# Side-chain replacements in a minibinder against a DUF892 family protein

The target is a DUF892 family protein from Bacillaceae, or possibly one domain of it. Its site is largely helical, a hydrophobic surface interspersed with polar and charged side chains.

Target sequence: MKTENPVLLIELDDEIRNQQLNEVEKWFEHVLTAQMAFEVVIQKIIPKIQEPHIKEAIEKIEGATKEHQKIAKQLFQLINRNPDIVMDRILGTTVSKLEEGLLTFQDLMAGAVGSWQGMHQLLLLNQQAMGAFAVAEQLGLSLGIKEIVKATFKVVHEKTMHQLLIQEYMLEMAPISILYKQNV

Starting binder, 71 residues: SSPFLSKLSPSERRQALQFAEIFKNVLADSDDDDDNDAILALLKAFLNFNFGGDDLDDEIADFLADFFRRR

A model of the two together, with the target as the first chain:
């Protein structure tokens, strides 16, 4: 009588519920991490796009995905957790050893990654973020928290449309780059 | 050979290297040293969540340091 959850009734005692929410928070950290990875890469790729109609389309996708990042943070609030603490954990890792490797790499490489390879990179990262949000949707269904389900469904739908669009531009750009050695 | 990569299946190794290459290319074109630390931290977190687990932070860091050091 107490629940309309069609998937699973998880109305257990408060201790078990809190342990479940701890696991959900770990997954929401993955959602936020995957979304941030996409945002970092798309921001670095946009300046490399030379064709104005493609660049404008990718800029619109970036704008939409900034809202997806806000939703990723909102998911923590929907389970009464603080996204700022999680952000600090993600970004607060000591990276000094990696920095030494990067300085050596930057000295040795003049990376000419074309804009079409950037589209392929965005497809891979978009797929990762879309999957992370889709699992979060399923967790929302299992918990009976419809606000999670509504927010994640919208994001998954939009990322699906972004996947198709980025793929079309990659396929438009790739032959020009591969066969004619020209950036688009 | 990397202790991190040795714990992965062949398909997972290819994926981990692919994601590392994505961020390597982003960092190669980076002009902003302040952003580089955030991007490196994010890459480490991304690999750890996708392939590592709770106790592989040092192994992933070693892998990435070596990966960036090579061409």
């Amino acid at each position: 009588m107490k629940t309309e959850n069609p998937v699973l009734l998880i109305e257990l005692d408060d201790e078990i519920r809190n342990q479940q929410l701890n696991e959900v928070e770990k997954w929401f950290e993955h959602v936020l991490t995957a979304q941030m990875a996409f945002e970092v890469v798309i921001q670095k790729i946009i300046p490399k796009i030379q064709e104005p109609h493609i660049k404008e389309a990718i800029e619109k996708i970036e704008g939409a995905t900034k809202e997806h990042q806000k939703i990723a943070k909102q998911l923590f609030q929907l389970i009464n957790r603080n996204p700022d603490i999680v952000m600090d954990r993600i970004l607060g890792t000591t990276v000094s050893k990696l920095e030494e490797g990067l300085l050596t790499f930057q000295d040795l490489m003049a990376g000419a990654v074309g804009s079409w390879q950037g589209m392929h990179q965005l497809l891979l990262l978009n797929q990762q973020a879309m999957g992370a949000f889709a699992v979060a949707e399923q967790l929302g269904l299992s918990l009976g928290i419809k606000e999670i389900v509504k927010a994640t469904f919208k994001v998954v739908h939009e990322k699906t449309m972004h996947q198709l669009l980025i793929q079309e531009y990659m396929l438009e750009m790739a032959p020009i780059s591969i066969l004619y050695k020209q950036n688009v | 050979s990397s202790p991190f990569l040795s714990k992965l299946s062949p398909s997972e190794r290819r994926q981990a290297l692919q994601f590392a290459e994505i961020f390597k290319n982003v960092l190669a074109d980076s002009d902003d040293d302040d952003d580089n630390d955030a991007i490196l931290a994010l890459l480490k977190a991304f690999l750890n969540f996708n392939f590592g687990g709770d106790d592989l932070d040092d192994e992933i860091a070693d892998f990435l340091a070596d990966f960036f050091r090579r061409r």

Binder helix 2 lies against target Ala37, Val41, Leu102 and Phe105. Helix 3 meets the target around Thr33 and Val95, and helix 4 around Lys97. All structures and binding effects described here are computed, and none is measured. Each trial makes one replacement in the parent sequence, meaning the best design so far.

## Trial 1: phenylalanine in place of Ala61

Phenylalanine here reduces predicted binding. The alanine, on helix 4, only grazes target Lys97 and Leu98. There may be no room for a ring, but the variant cannot be placed reliably enough to tell.

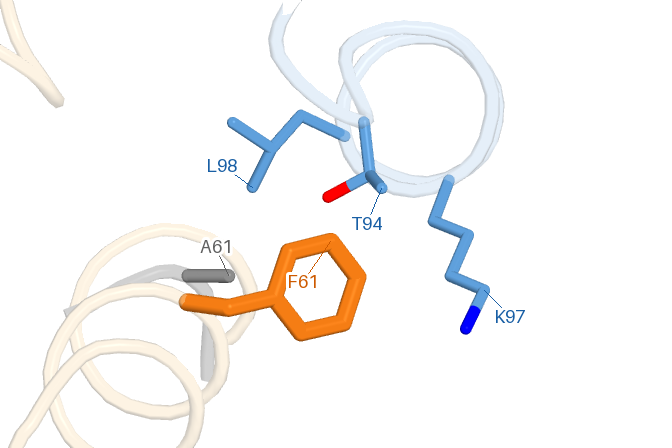
Phenylalanine (orange) in place of Ala61 (gray), with target Thr94, Lys97 and Leu98 (blue). Only one of the repeated predictions is pictured each time, with dashes for its possible hydrogen bonds; some don't hold up in repeat predictions, and the text doesn't count them.

## Trial 2: lysine in place of Asp37

Lysine is predicted to boost binding. The aspartate, on helix 3, rests against target Val95 and Glu99, putting like charges close together. Lysine touches the same residues and probably helps by relieving that repulsion. It joins the parent sequence.

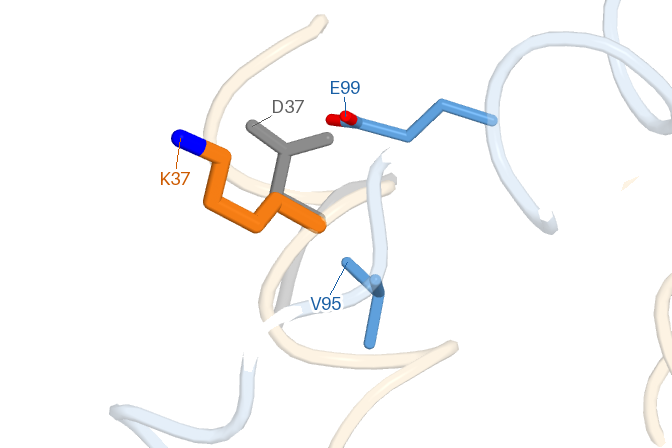
Lysine in place of Asp37, with target Val95 and Glu99.

## Trial 3: methionine in place of Phe23

Methionine underperforms badly in silico. The phenylalanine, on helix 2, sits against target Ala37, and the variant has no dependable pose. A flexible chain may cover that small side chain less well than this ring does.

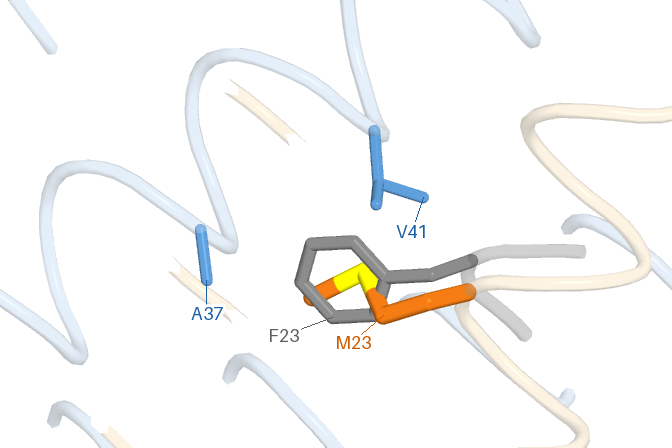
Methionine in place of Phe23, with target Ala37 and Val41.

## Trial 4: histidine in place of Asp33

With histidine, predicted binding is essentially unchanged. The aspartate, on helix 3, makes no consistent contact, and histidine merely brushes target Glu99, suggesting a peripheral position. Aspartate stays.

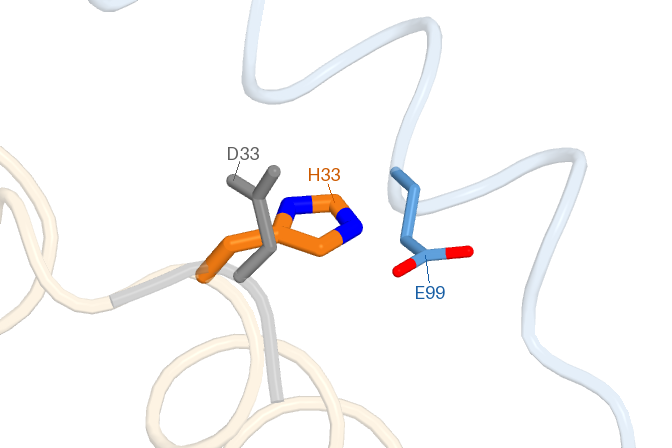
Histidine in place of Asp33, with target Glu99.

## Trial 5: leucine in place of Ser30

Leucine sharply reduces predicted binding. This loop serine hydrogen-bonds through its backbone to target Gln106. A bulkier residue might disturb the loop's shape, though the variant's placement is uncertain.

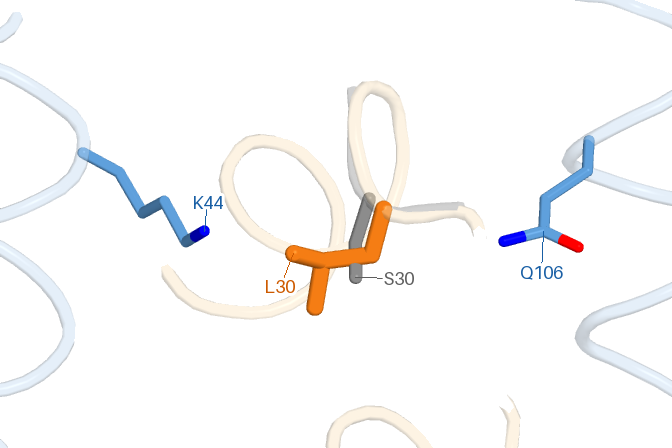
Leucine in place of Ser30, with target Lys44 and Gln106.

## Trial 6: threonine in place of Phe49

Threonine outperforms the parent sequence in silico. The phenylalanine, on helix 3, leans on target Trp27 and His30. Threonine lies against target Glu29 and His30 and hydrogen-bonds to His30 and Thr33, so a small hydroxyl-bearing residue seems to suit this polar patch.

Nearby, binder Lys44 and Asn50 gain hydrogen bonds to target Thr93 and His30, respectively. Binder Ala45 reaches target Ile90, while binder Phe46 leaves target Gln128. Thr49 is carried forward with Lys37.

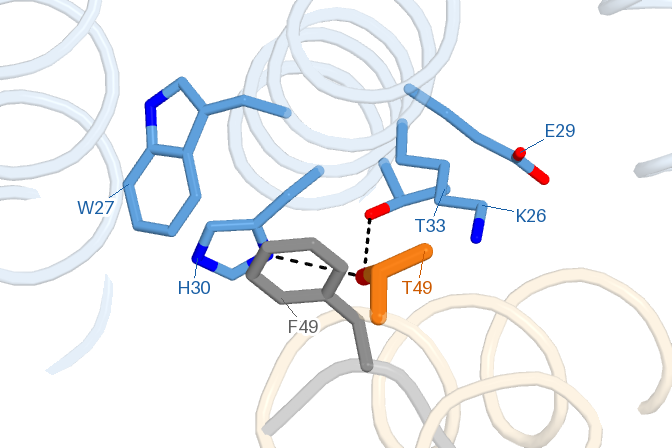
Threonine in place of Phe49, with target Trp27, Glu29, His30 and Thr33.

## Trial 7: valine in place of Arg71

Valine leaves predicted binding about the same. The binder's last residue trades target Phe105 for Leu108. Binder Ile22 picks up target Leu124, and binder Asn50 loses its hydrogen bond to target His30. These shifts may cancel or matter little, and arginine stays.

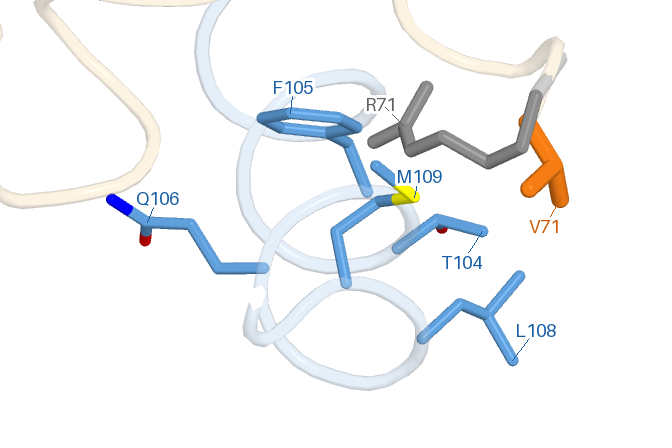
Valine in place of Arg71, with target Phe105 and Leu108.

## Trial 8: isoleucine in place of Leu40

Isoleucine is predicted to diminish binding. The leucine, on helix 3, nestles among target Val95, Leu98 and Glu99, whereas isoleucine meets Leu98 and Leu102. Binder Lys44 also loses its hydrogen bond to target Thr93. Branching nearer the backbone apparently fits less well.

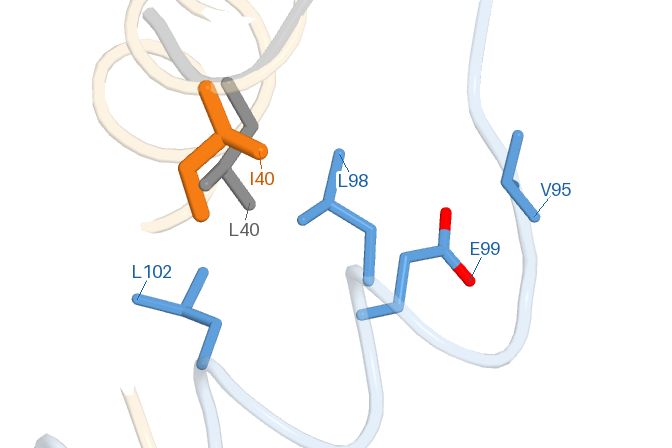
Isoleucine in place of Leu40, with target Val95, Leu98, Glu99 and Leu102.

## Trial 9: aspartate in place of Lys37

Predicted binding is reduced when aspartate returns. Contact with target Val95 persists, but a negative charge again sits beside target Glu99, and the hydrogen bond from binder Lys44 to target Thr93 disappears. This supports the repulsion inferred earlier.

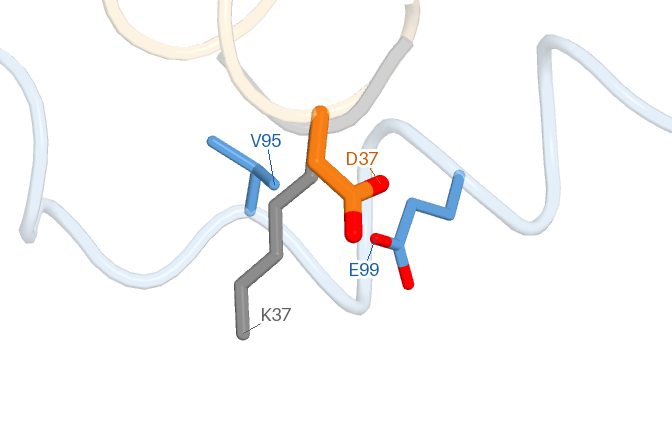
Aspartate in place of Lys37, with target Val95 and Glu99.

## Trial 10: lysine in place of Leu27

Lysine here greatly reduces predicted binding. The leucine, on helix 2, presses against target Leu102. No trustworthy pose emerges for the variant, but losing a close leucine-to-leucine fit is a plausible cause.

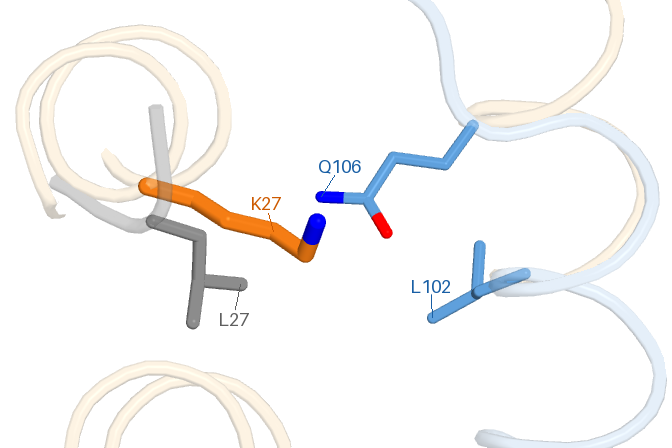
Lysine in place of Leu27, with target Leu102 and Gln106.

## Trial 11: tyrosine in place of Leu64

In silico, tyrosine underperforms by a wide margin. The leucine, on helix 4, rests on target Leu98, which tyrosine only skims. Binder Lys37 gains contact with target Glu99, and binder Asn50 loses its hydrogen bond to target His30. That bond also goes in trial 7 without evident cost, so the ring's poor fit is the likelier explanation.

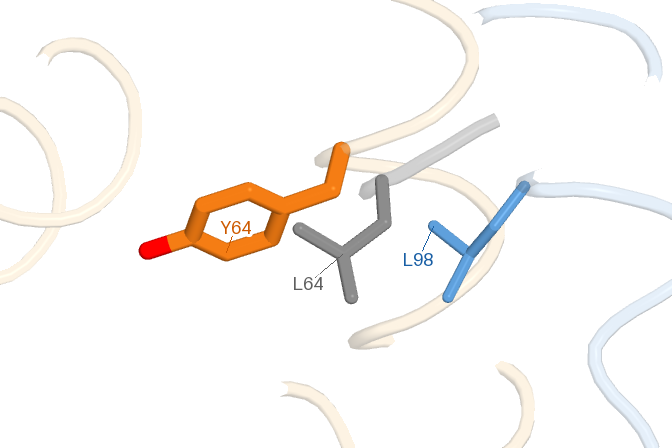
Tyrosine in place of Leu64, with target Leu98.

## Trial 12: asparagine in place of Gln15

Predicted binding is effectively unchanged with asparagine. The glutamine, on helix 2, scarcely reaches target Gln128, and the shorter amide makes no lasting contact. Binder Asn50 again loses its hydrogen bond, which appears dispensable. Glutamine is retained.

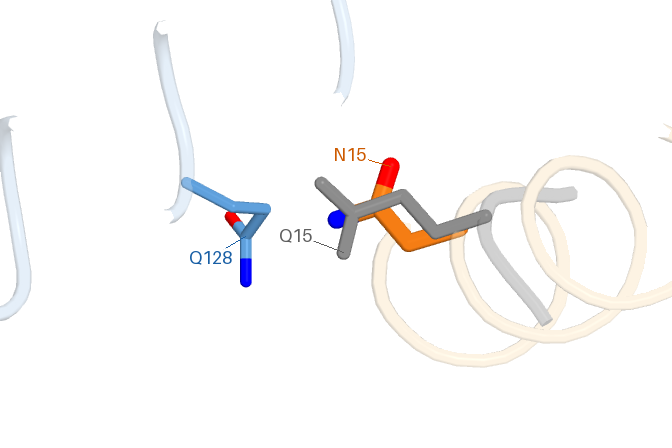
Asparagine in place of Gln15, with target Gln128.

## Trial 13: tryptophan in place of Phe23

Tryptophan is predicted to diminish binding severely. It keeps target Ala37 and adds Val40, but binder Leu42, Lys44 and Phe46 lose interactions with target Thr33, Thr93 and Leu125, respectively. The larger ring may push helix 3 out of position.

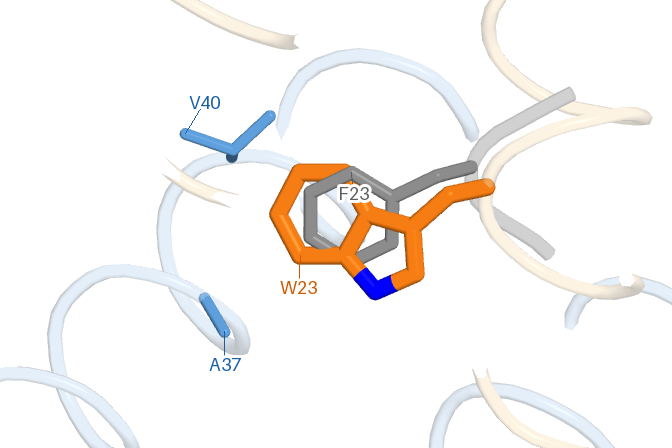
Tryptophan in place of Phe23, with target Ala37 and Val40.

## Trial 14: arginine in place of Leu27

Arginine underperforms heavily in silico. As with lysine, the variant's pose is unresolved. A long, charged side chain presumably cannot reproduce leucine's fit against target Leu102.

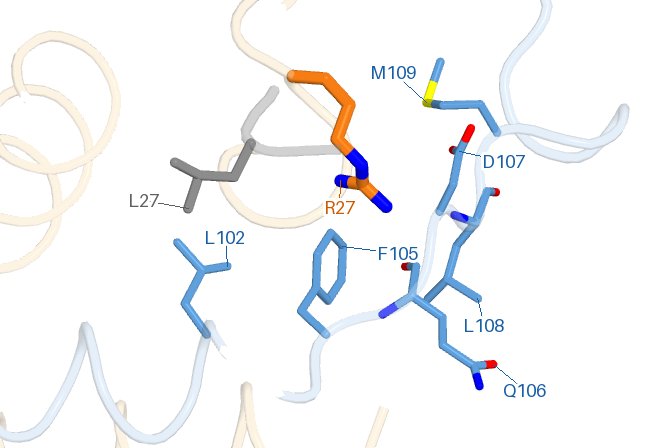
Arginine in place of Leu27, overlaid on the parent sequence's pose, with target Leu102, Phe105 and Gln106.

## Trial 15: phenylalanine in place of Lys37

With phenylalanine, predicted binding is reduced. Contact moves from target Val95 to Glu99 and Leu102. Binder Leu40 loses target Val95 and Glu99, and binder Lys44 its hydrogen bond to target Thr93, suggesting that the ring crowds its neighbours. A new salt bridge from binder Asp54 to target Lys26 and contact between binder Phe68 and target Phe105 do not compensate.

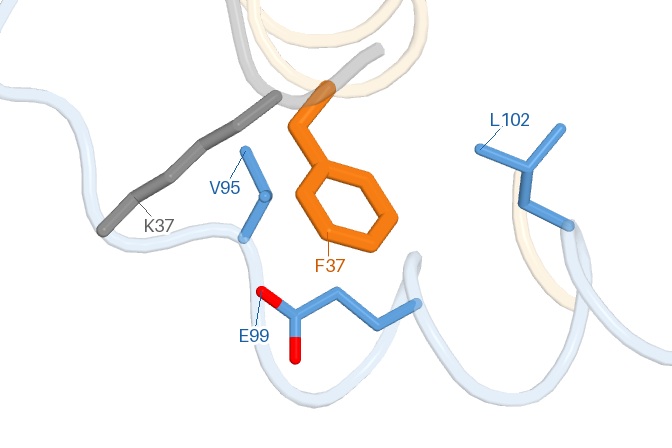
Phenylalanine in place of Lys37, with target Val95, Glu99 and Leu102.

## Trial 16: phenylalanine in place of Leu27

Phenylalanine at this position strongly reduces predicted binding. Again no reliable pose shows what becomes of the contact with target Leu102. Since this replacement is hydrophobic, leucine's size and shape probably matter too.

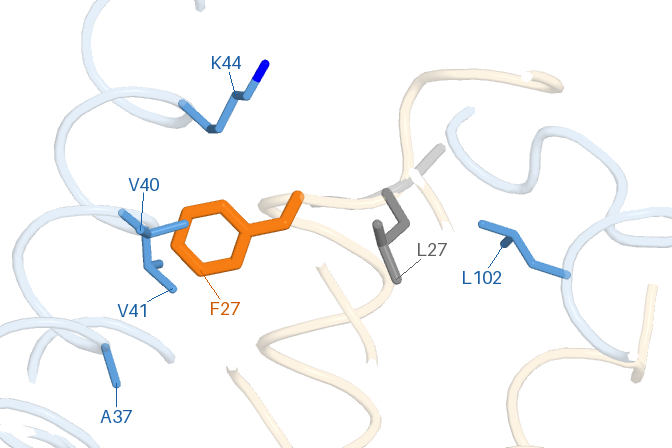
Phenylalanine in place of Leu27, overlaid on the parent sequence's pose, with target Val40, Val41 and Leu102.

## Trial 17: glycine in place of Ala41

Glycine roughly matches the parent sequence in silico. The alanine, on helix 3, touches target Leu91, while glycine just grazes Ile90 and Val95. Target Ile90 passes from binder Ala45 to Leu42, binder Leu40 loses target Val95, and binder Lys44 loses its hydrogen bond to the target Thr94 backbone. The interface seems to absorb these shifts, and alanine stays.

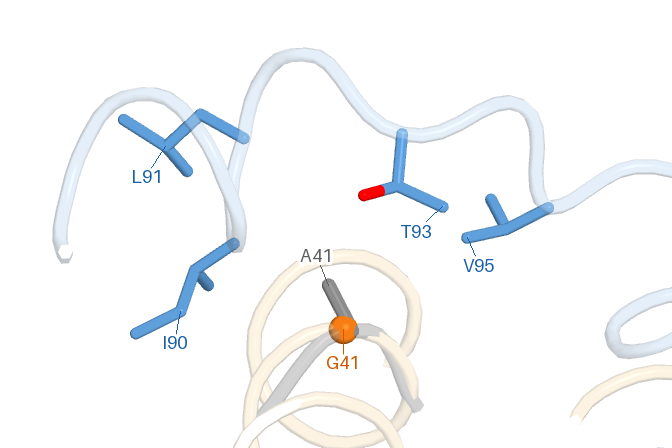
Glycine in place of Ala41, with target Ile90, Leu91 and Val95.

## Trial 18: methionine in place of Asp29

Predicted binding is greatly reduced by methionine. The aspartate, on helix 2, forms a salt bridge with target Lys48, which methionine touches but cannot pair with, and that is the likely cause. Elsewhere the binder gains contacts with target Leu124 and Glu99 but loses others with Val41, Thr33 and Thr93.

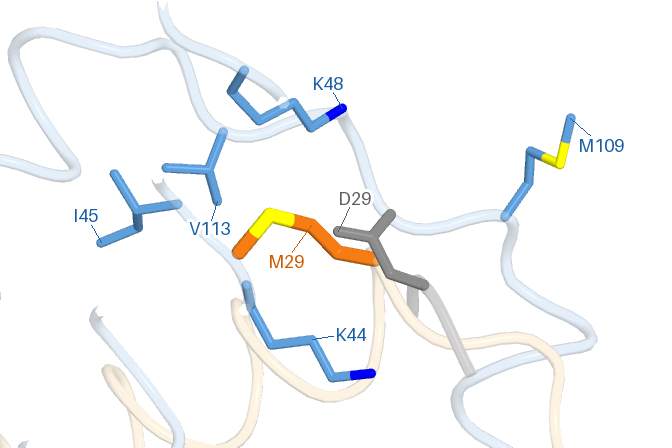
Methionine in place of Asp29, with target Lys44 and Lys48.

## The resulting design and what this target wants

The best design carries lysine in place of Asp37 and threonine in place of Phe49. It far outperforms the start in silico, and its interface is modelled with moderate confidence.

Final sequence: SSPFLSKLSPSERRQALQFAEIFKNVLADSDDDDDNKAILALLKAFLNTNFGGDDLDDEIADFLADFFRRR

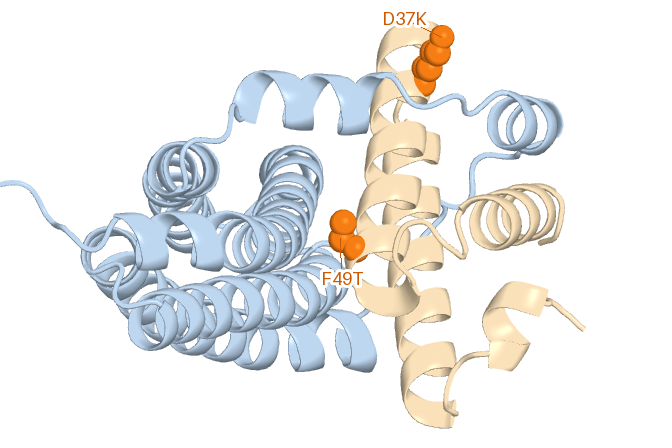
The final complex, with the target pale blue, the binder pale orange and binder Lys37 and Thr49 as orange spheres.

The predictions favor closely fitted hydrophobic side chains: binder Phe23 on target Ala37, binder Leu27 on target Leu102, and binder Leu40 and Leu64 on target Leu98. Binder Phe19, Ile22, Leu42 and Phe46 extend that surface but are untested.

Around it, they favor matched polar chemistry: aspartate at binder position 29 facing target Lys48, lysine at 37 near target Glu99, and threonine at 49 hydrogen-bonding to target His30 and Thr33. Binder positions 15, 33, 41 and 71 each tolerate the replacement tried, without gain.

In the binder, the predictions argue against an acid or phenylalanine at 37, positive charge at 27, aromatic rings at 27, 61 or 64, and large hydrophobic residues at 29 or 30. Even conservative replacements at 23 and 40 reduce predicted binding, so shape appears to count there as well as hydrophobicity.